Shaping a nanobody against an Aliarcobacter histidine kinase

Start with a tyrosine. It lies on a strand of our target, in a patch of hydrophobic side chains bordered by acids and lysines. The target is a histidine kinase from Aliarcobacter, possibly just one domain of it, and the binder is a nanobody of 119 residues. Every structure and every effect on binding here is computed, and none is measured.

The target sequence: MNKKVSTILGSFHENQYSQVILNLLTNAKDVLVLRNIDNPSIKIVLDTKKDRSIVYISDNGGGIEEDKKDLIFEPYFTTKQKGSGIGLYMSKMIIEKHFKGKIEVENTKVGATFIVYS

The starting nanobody: QVQLVESGGGLVQPGGSLRLSCAASGSTFSIHIMGWYRQAPGEQRESVASMFRSGITDYADSVKGRFTISRDNAKNTVALQMNSLKPEDTAVYYCHAVVLDGVDVLEYWGQGTQVTVSS

Predicted complex (target, then binder):
């Protein structure tokens, strides 16, 4: 089985916002690897509306089980055997508390899209 | 792929009200954002109001308190209730949608509906 991950990895400046983005990318990569996705893909779209930024991080990893969508941002939630550092809960706290924004997820036909609105 | 059809524009006196409606048709994709932009003659198109599927709203400062956006996710419709209209609100109003389609983020626009506020 061949895995192909399309990702945008540049130099990241150390700050809390960059940590959130990296965690979301790592989450998408981990899902693509765990599920052995054929022709894996991660796409980042950046947009700006009225001095607000919106970042979309989309994967083709099959999405999030509907009964878990409300849980993935809860403290200590994980489906991985070995959790990563910051987790989705901390990412939500950083975006919503520090940046006064929102972090959300939507399933698409092929995967999940995380939306960071700040 | 997605078509947006606006309705509800027209001529109204200052202080009056109008309700704009927009329906999205086509594919069954998730419509992440629905909202309204406007463009007056000689001006750039500007955001008026938008609503995320989750219910988060964003309004231009010039319309806060006077305009209310609402959205029906099941019907893929959005409406803009415009109260206390002023001559400055005269513009073509465009429905706008952001659609998540696989790994792509796509924007769609309606053809626009004229709102004229004049005594």

Numbering runs sequentially along each chain, without an antibody scheme. Our tyrosine is the target's Tyr56, and at the outset the binder's His32, Leu100 and Val105 all rest against it. Each trial alters the working design, meaning the best so far, and is judged against it.

1. We begin with aspartate in place of Ser30, glycine in place of Val103 and isoleucine in place of Val105. Predicted binding is greatly reduced. The variant has no reliable pose, so we reason from the old contacts. In CDR1, Ser30 hydrogen-bonds to the target's Glu106, which could repel an aspartate. In CDR3, Val103 lies against the target's Lys43, Ser58 and Asp59, and Val105 against its Val45 and Tyr56. Glycine removes one packing side chain and isoleucine enlarges the other, but we cannot apportion the blame.

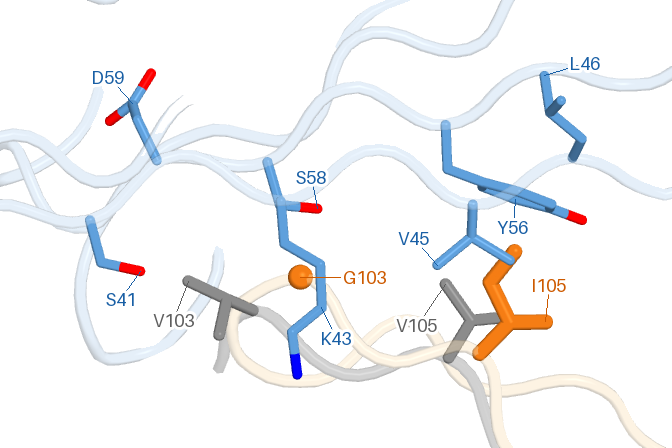
Glycine in place of Val103 and isoleucine in place of Val105, overlaid on the earlier pose near the target's Lys43, Val45 and Tyr56, with old side chains gray, new ones orange and target residues blue. Dashes in these pictures mark polar contacts in a single prediction; a bond that most other predictions lack is treated as absent in the text.

2. Next comes phenylalanine in place of Leu100, on its own. The modelled interaction gets much weaker, with no dependable placement of the binder. This CDR3 leucine nestles among the target's Tyr56, Glu106 and Thr113. Both side chains are hydrophobic, so shape is the likely issue: a rigid, flat ring may not settle where a branched chain does.

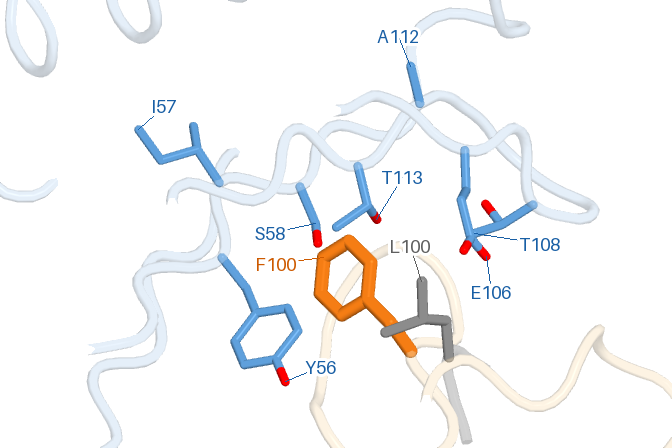
Phenylalanine in place of Leu100, superimposed on the earlier pose beside the target's Tyr56, Glu106 and Thr113.

3. Now take alanine in place of Ile56, glutamine in place of Asp58 and tyrosine in place of Leu100. The variant ranks far worse, and its pose is uncertain. In CDR2, Ile56 leans on the target's Lys102 and Asp58 hydrogen-bonds to its Tyr117. Alanine shortens the first side chain and glutamine removes the charge of the second. Another ring at binder position 100 is suspect, though this trial does not isolate it.

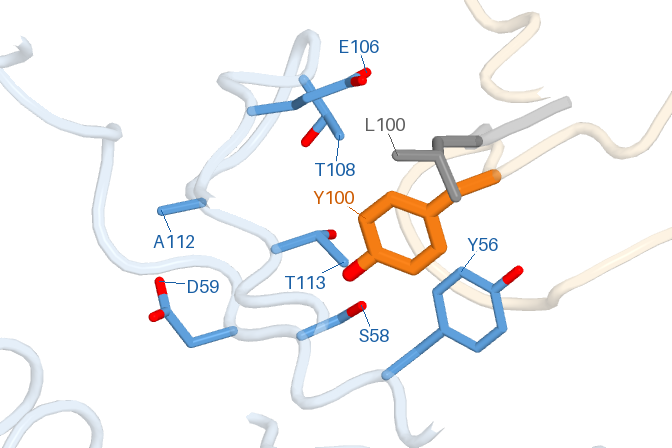
Tyrosine in place of Leu100, set onto the earlier pose among the target's Tyr56, Glu106 and Thr113.

4. This trial puts tryptophan in place of Phe29, glutamine in place of Phe52 and aspartate in place of Ser54. Together they are predicted to destabilize the complex severely, and no trustworthy pose emerges. Beforehand, Phe29 only grazes the target's Lys109, Phe52 rests on its Tyr117, and Ser54 hydrogen-bonds to its Glu104. Setting aspartate opposite that glutamate is one plausible cause. We still hold the starting design.

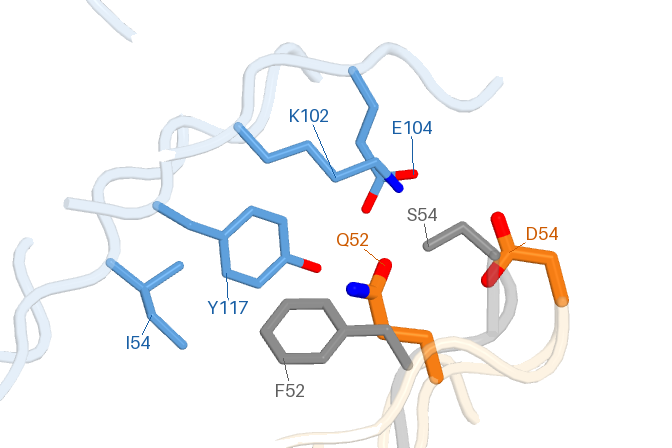
Glutamine in place of Phe52 and aspartate in place of Ser54, with the target's Glu104 and Tyr117.

5. Consider asparagine in place of Ser54. Predicted binding is improved. Where serine hydrogen-bonds only to the target's Glu104, asparagine keeps that bond, packs against the glutamate and also bonds to the target's Tyr117. The longer, neutral amide seems to reach both partners without bringing a negative charge. Nearby, the binder's His32 gains a hydrogen bond to Tyr117, while its Ile56 leaves the target's Lys102. This becomes the working design.

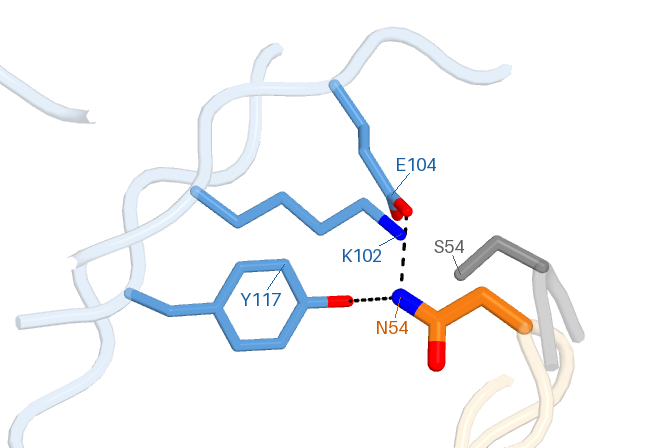
Asparagine in place of Ser54, beside the target's Lys102, Glu104 and Tyr117.

6. Here the sole mutation is glycine in place of Val103. Predicted binding is far weaker, and the binder cannot be placed with confidence. In the working design, the valine covers the target's Lys43, Ser58, Asp59 and Asn60. Even polar residues offer carbon surfaces to pack against. Glycine presumably leaves these bare, and it may loosen CDR3 as well.

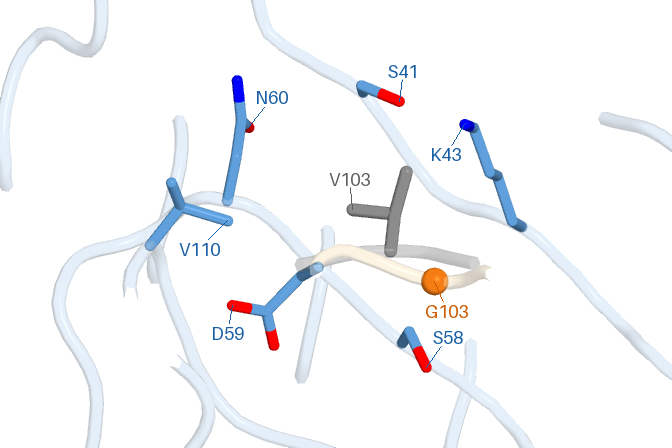
Glycine in place of Val103, near the target's Lys43, Ser58, Asp59 and Asn60.

7. We turn to arginine in place of Ser30, serine in place of Phe52 and histidine in place of Glu107. The modelled interaction gets much stronger. Glu107, in CDR3, had a salt bridge to the target's Lys49 but sat close to its Asp47; histidine removes that pairing of like charges and hydrogen-bonds to the aspartate. Ser52 trades the ring's packing on the target's Arg52, Ile54 and Tyr117 for a hydrogen bond to its Glu104. The binder's His32 shifts from the target's Tyr56 toward Glu104 and Glu106. Arg30 looks less helpful, losing the serine's bond to Glu106 and approaching the target's positive Lys69. Better pairing with the acids may explain the gain, but the credit is shared, and all three mutations carry forward.

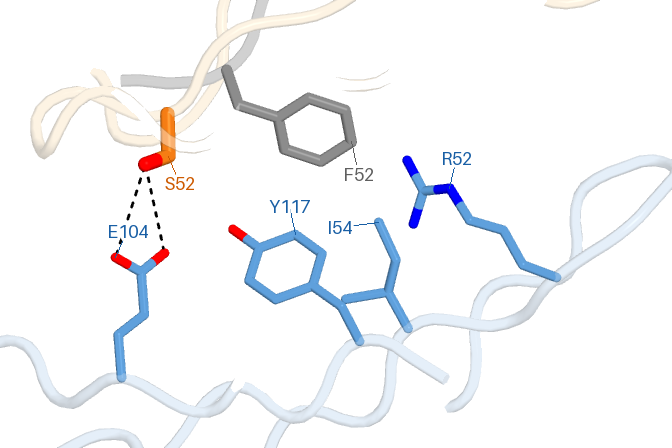
Serine in place of Phe52, with the target's Arg52, Ile54, Glu104 and Tyr117.

8. The next set is alanine in place of Ile33, glutamate in place of Arg53 and isoleucine in place of Val98. This design ranks worse. Arg53 lay against the target's Glu106, so the replacement sets acid beside acid, a likely cost. Ala33 loses the isoleucine's faint contacts, and Ile98 only brushes the target's Tyr56, on which valine packed. The binder's His32 also switches a hydrogen bond from the target's Glu104 to Glu106. We keep none of these mutations.

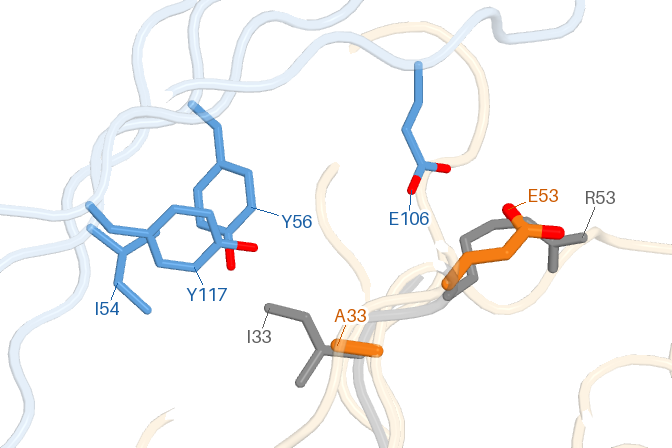
Glutamate in place of Arg53 and alanine in place of Ile33, with the target's Tyr56, Glu106 and Tyr117.

9. What about aspartate in place of Ser50? Predicted binding is essentially unchanged. At this CDR2 position, a hydrogen bond to the target's Lys49 becomes a salt bridge, while the binder's Asp101 loses its own bridge to the target's Lys109. The two may cancel, and exposed charge pairs often yield little because they compete with water. The working design stays as it is.

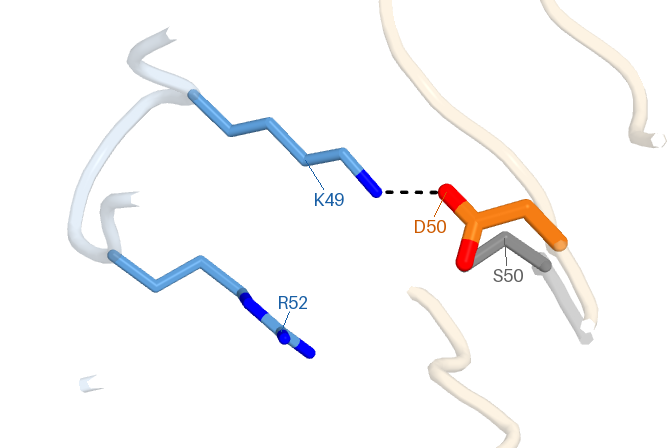
Aspartate in place of Ser50, near the target's Lys49 and Arg52.

10. Now we try leucine in place of Val105. The mutation is predicted to destabilize the complex sharply. Leucine touches the same target residues as valine, Val45 and Tyr56. However, the binder's Val98 stops packing on Tyr56, and its His107 loses the bond to the target's Asp47. The spot appears tailored to valine, with the longer chain probably nudging neighbouring parts of CDR3 away.

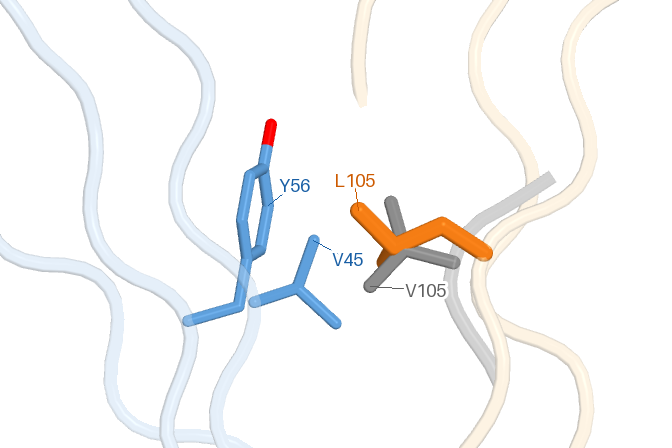
Leucine in place of Val105, against the target's Val45 and Tyr56.

11. This trial combines serine in place of Phe29, aspartate in place of Ser50 and leucine in place of Val103. Predicted binding is stronger. Leu103 keeps the valine's contacts with the target's Lys43, Ser58 and Asp59, and extends to its Asn60 and Val110. Asp50 forms a salt bridge to the target's Lys49, as does the binder's Asp58, while Ser29 gives up the ring's contact with the target's Lys109. Since Asp50 alone made little difference, broader packing by leucine is an attractive explanation, though it is not tested separately. All three enter the working design.

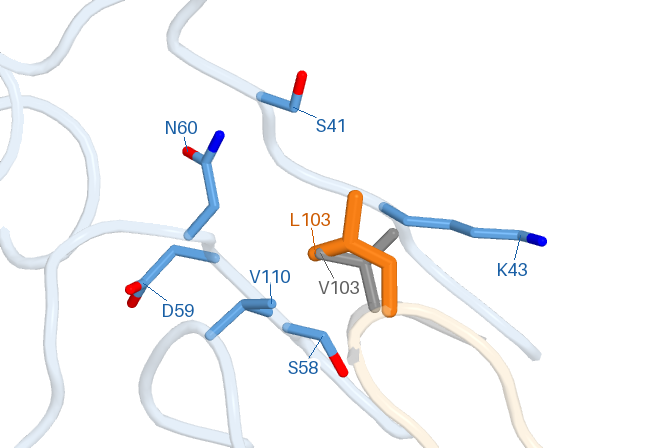
Leucine in place of Val103, among the target's Lys43, Ser58, Asp59, Asn60 and Val110.

12. Staying in CDR3, we have glycine in place of Val98, asparagine in place of Leu103 and serine in place of Val105. Predicted binding falls steeply, and no convincing pose is found. Val98 had only a light contact with the target's Tyr56, but the other two covered much of the surface from there to its Val45 and Val110. Stripping so much hydrophobic surface from one loop probably removes its grip.

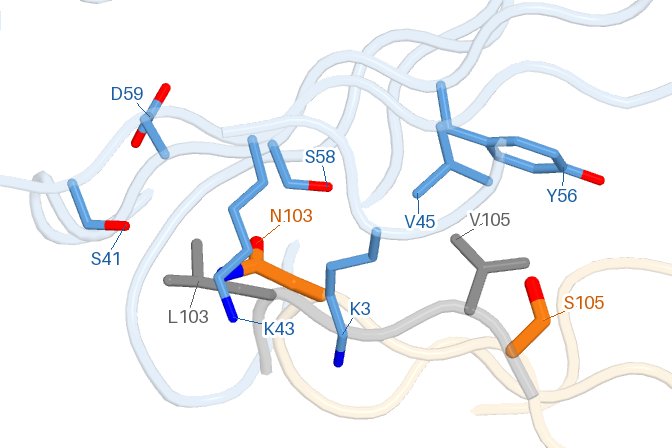
Asparagine in place of Leu103 and serine in place of Val105, with the target's Lys43, Val45 and Tyr56.

13. Then come valine in place of Arg30, lysine in place of His32 and tyrosine in place of Leu100. The result ranks far worse, again without a reliable pose. Arg30 has no lasting contact to lose. His32, however, hydrogen-bonds to the target's Glu104 and Tyr117 and packs on its Glu104, Glu106 and Ile115, an arrangement a flexible lysine may not reproduce. The ring replacing Leu100 could equally be responsible.

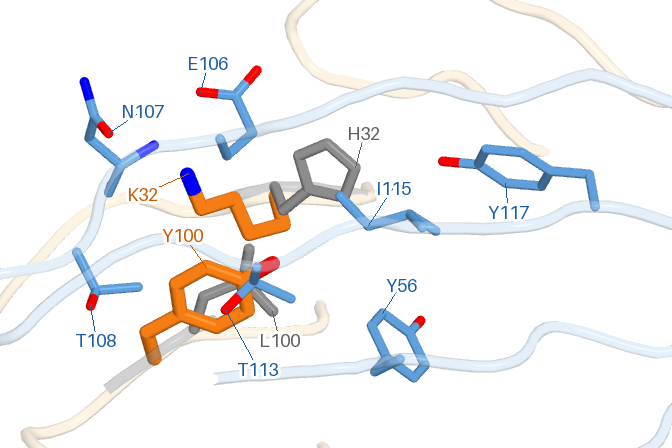
Tyrosine in place of Leu100 and lysine in place of His32, laid over the earlier pose near the target's Tyr56, Glu106, Ile115 and Tyr117.

14. Take glutamate in place of Arg30, leucine in place of Ser52 and asparagine in place of Leu100. The modelled interaction is much weaker. Asn100 hydrogen-bonds to the target's Glu106 and Thr113 but no longer packs on its Tyr56. Leu52 rests on the target's Tyr117, giving up serine's bond to Glu104, and the binder's His32 loses its hold on that glutamate too. Glu30 makes no stable contact. The new interactions apparently do not repay the lost ones.

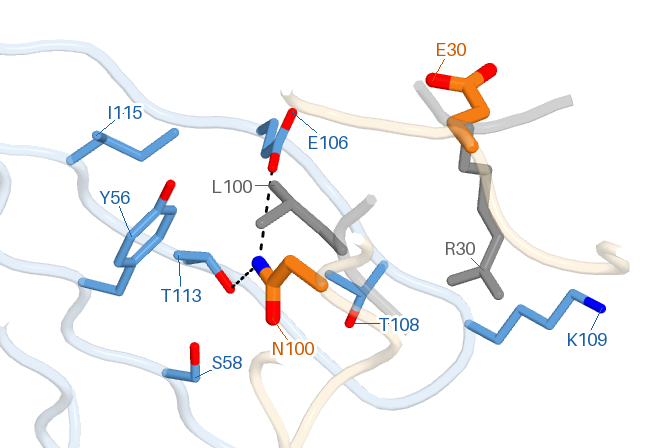
Asparagine in place of Leu100 and glutamate in place of Arg30, with the target's Tyr56, Glu106, Lys109 and Thr113.

15. Here is arginine in place of His32, alone. Predicted binding is reduced. Arginine forms a salt bridge with the target's Glu106, but abandons histidine's hydrogen bonds to its Glu104 and Tyr117 and the packing on its Ile115. The binder's Ser52 and Arg53 also lose their contacts with the glutamates. A compact ring serving several partners seems worth more here than one charge pair.

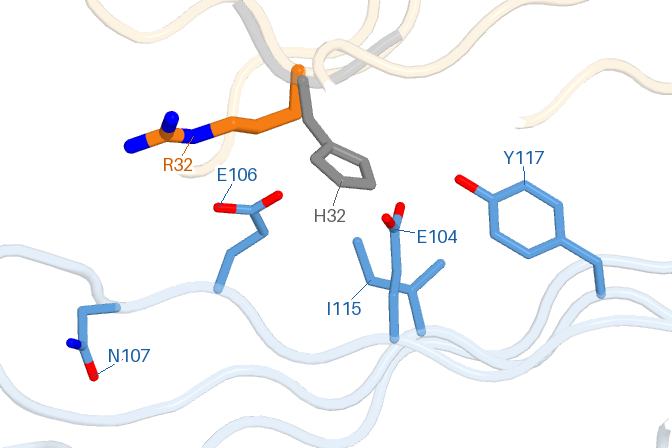
Arginine in place of His32, beside the target's Glu104, Glu106, Ile115 and Tyr117.

16. We now test tyrosine in place of Leu100 by itself. Predicted binding is far weaker. Tyrosine keeps leucine's partners on the target, Tyr56, Glu106 and Thr113, and adds Thr108 and Ile115, while the binder's Leu103 slips off the target's Val110. These contacts do not readily explain so large a drop. As with phenylalanine, the ring may fit awkwardly, however much it touches.

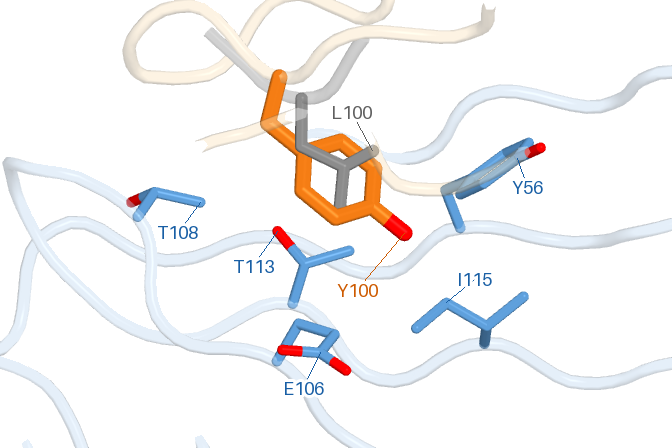
Tyrosine in place of Leu100, among the target's Tyr56, Glu106, Thr108, Thr113 and Ile115.

The best design overall comes from trial 11. It ranks far better than the start, and its interface is modelled with confidence. It carries Ser29, Arg30, Asp50, Ser52, Asn54, Leu103 and His107.

Its sequence: QVQLVESGGGLVQPGGSLRLSCAASGSTSRIHIMGWYRQAPGEQRESVADMSRNGITDYADSVKGRFTISRDNAKNTVALQMNSLKPEDTAVYYCHAVVLDGLDVLHYWGQGTQVTVSS

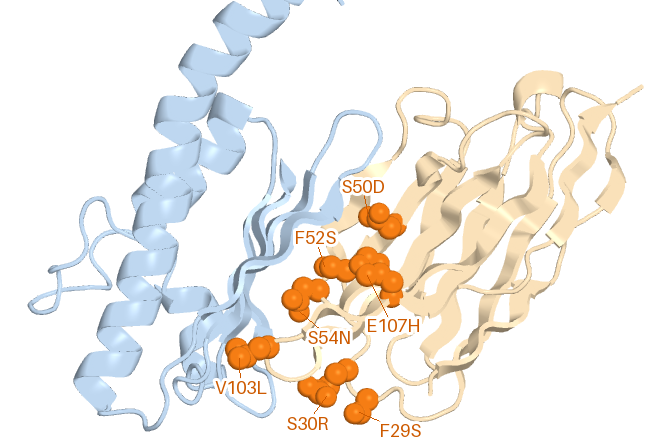
The final complex, with the target pale blue, the binder pale orange and side chains that differ from the start as orange spheres.

So what does this target want? The predictions favor well-fitted aliphatic side chains in CDR3: Leu100 and Val105 against the target's Tyr56, and valine or leucine at position 103, where the best design's leucine reaches the target's Val110. They disfavor aromatic rings at binder position 100, glycine at 103 and leucine at 105.

Facing the target's Glu104, Glu106 and Tyr117, the predictions favor compact hydrogen-bonding groups, with His32 and Asn54 supported by single mutations and Ser52 only as part of a set. The same caution applies to His107 opposite the target's Asp47. The binder's acids find partners at the target's Lys43, Lys49, Arg52 and Lys109, but an added salt bridge alone brings no predicted gain. The computed results suggest avoiding acids opposite the target's acids, and never assuming that a larger side chain with more contacts is a better fit.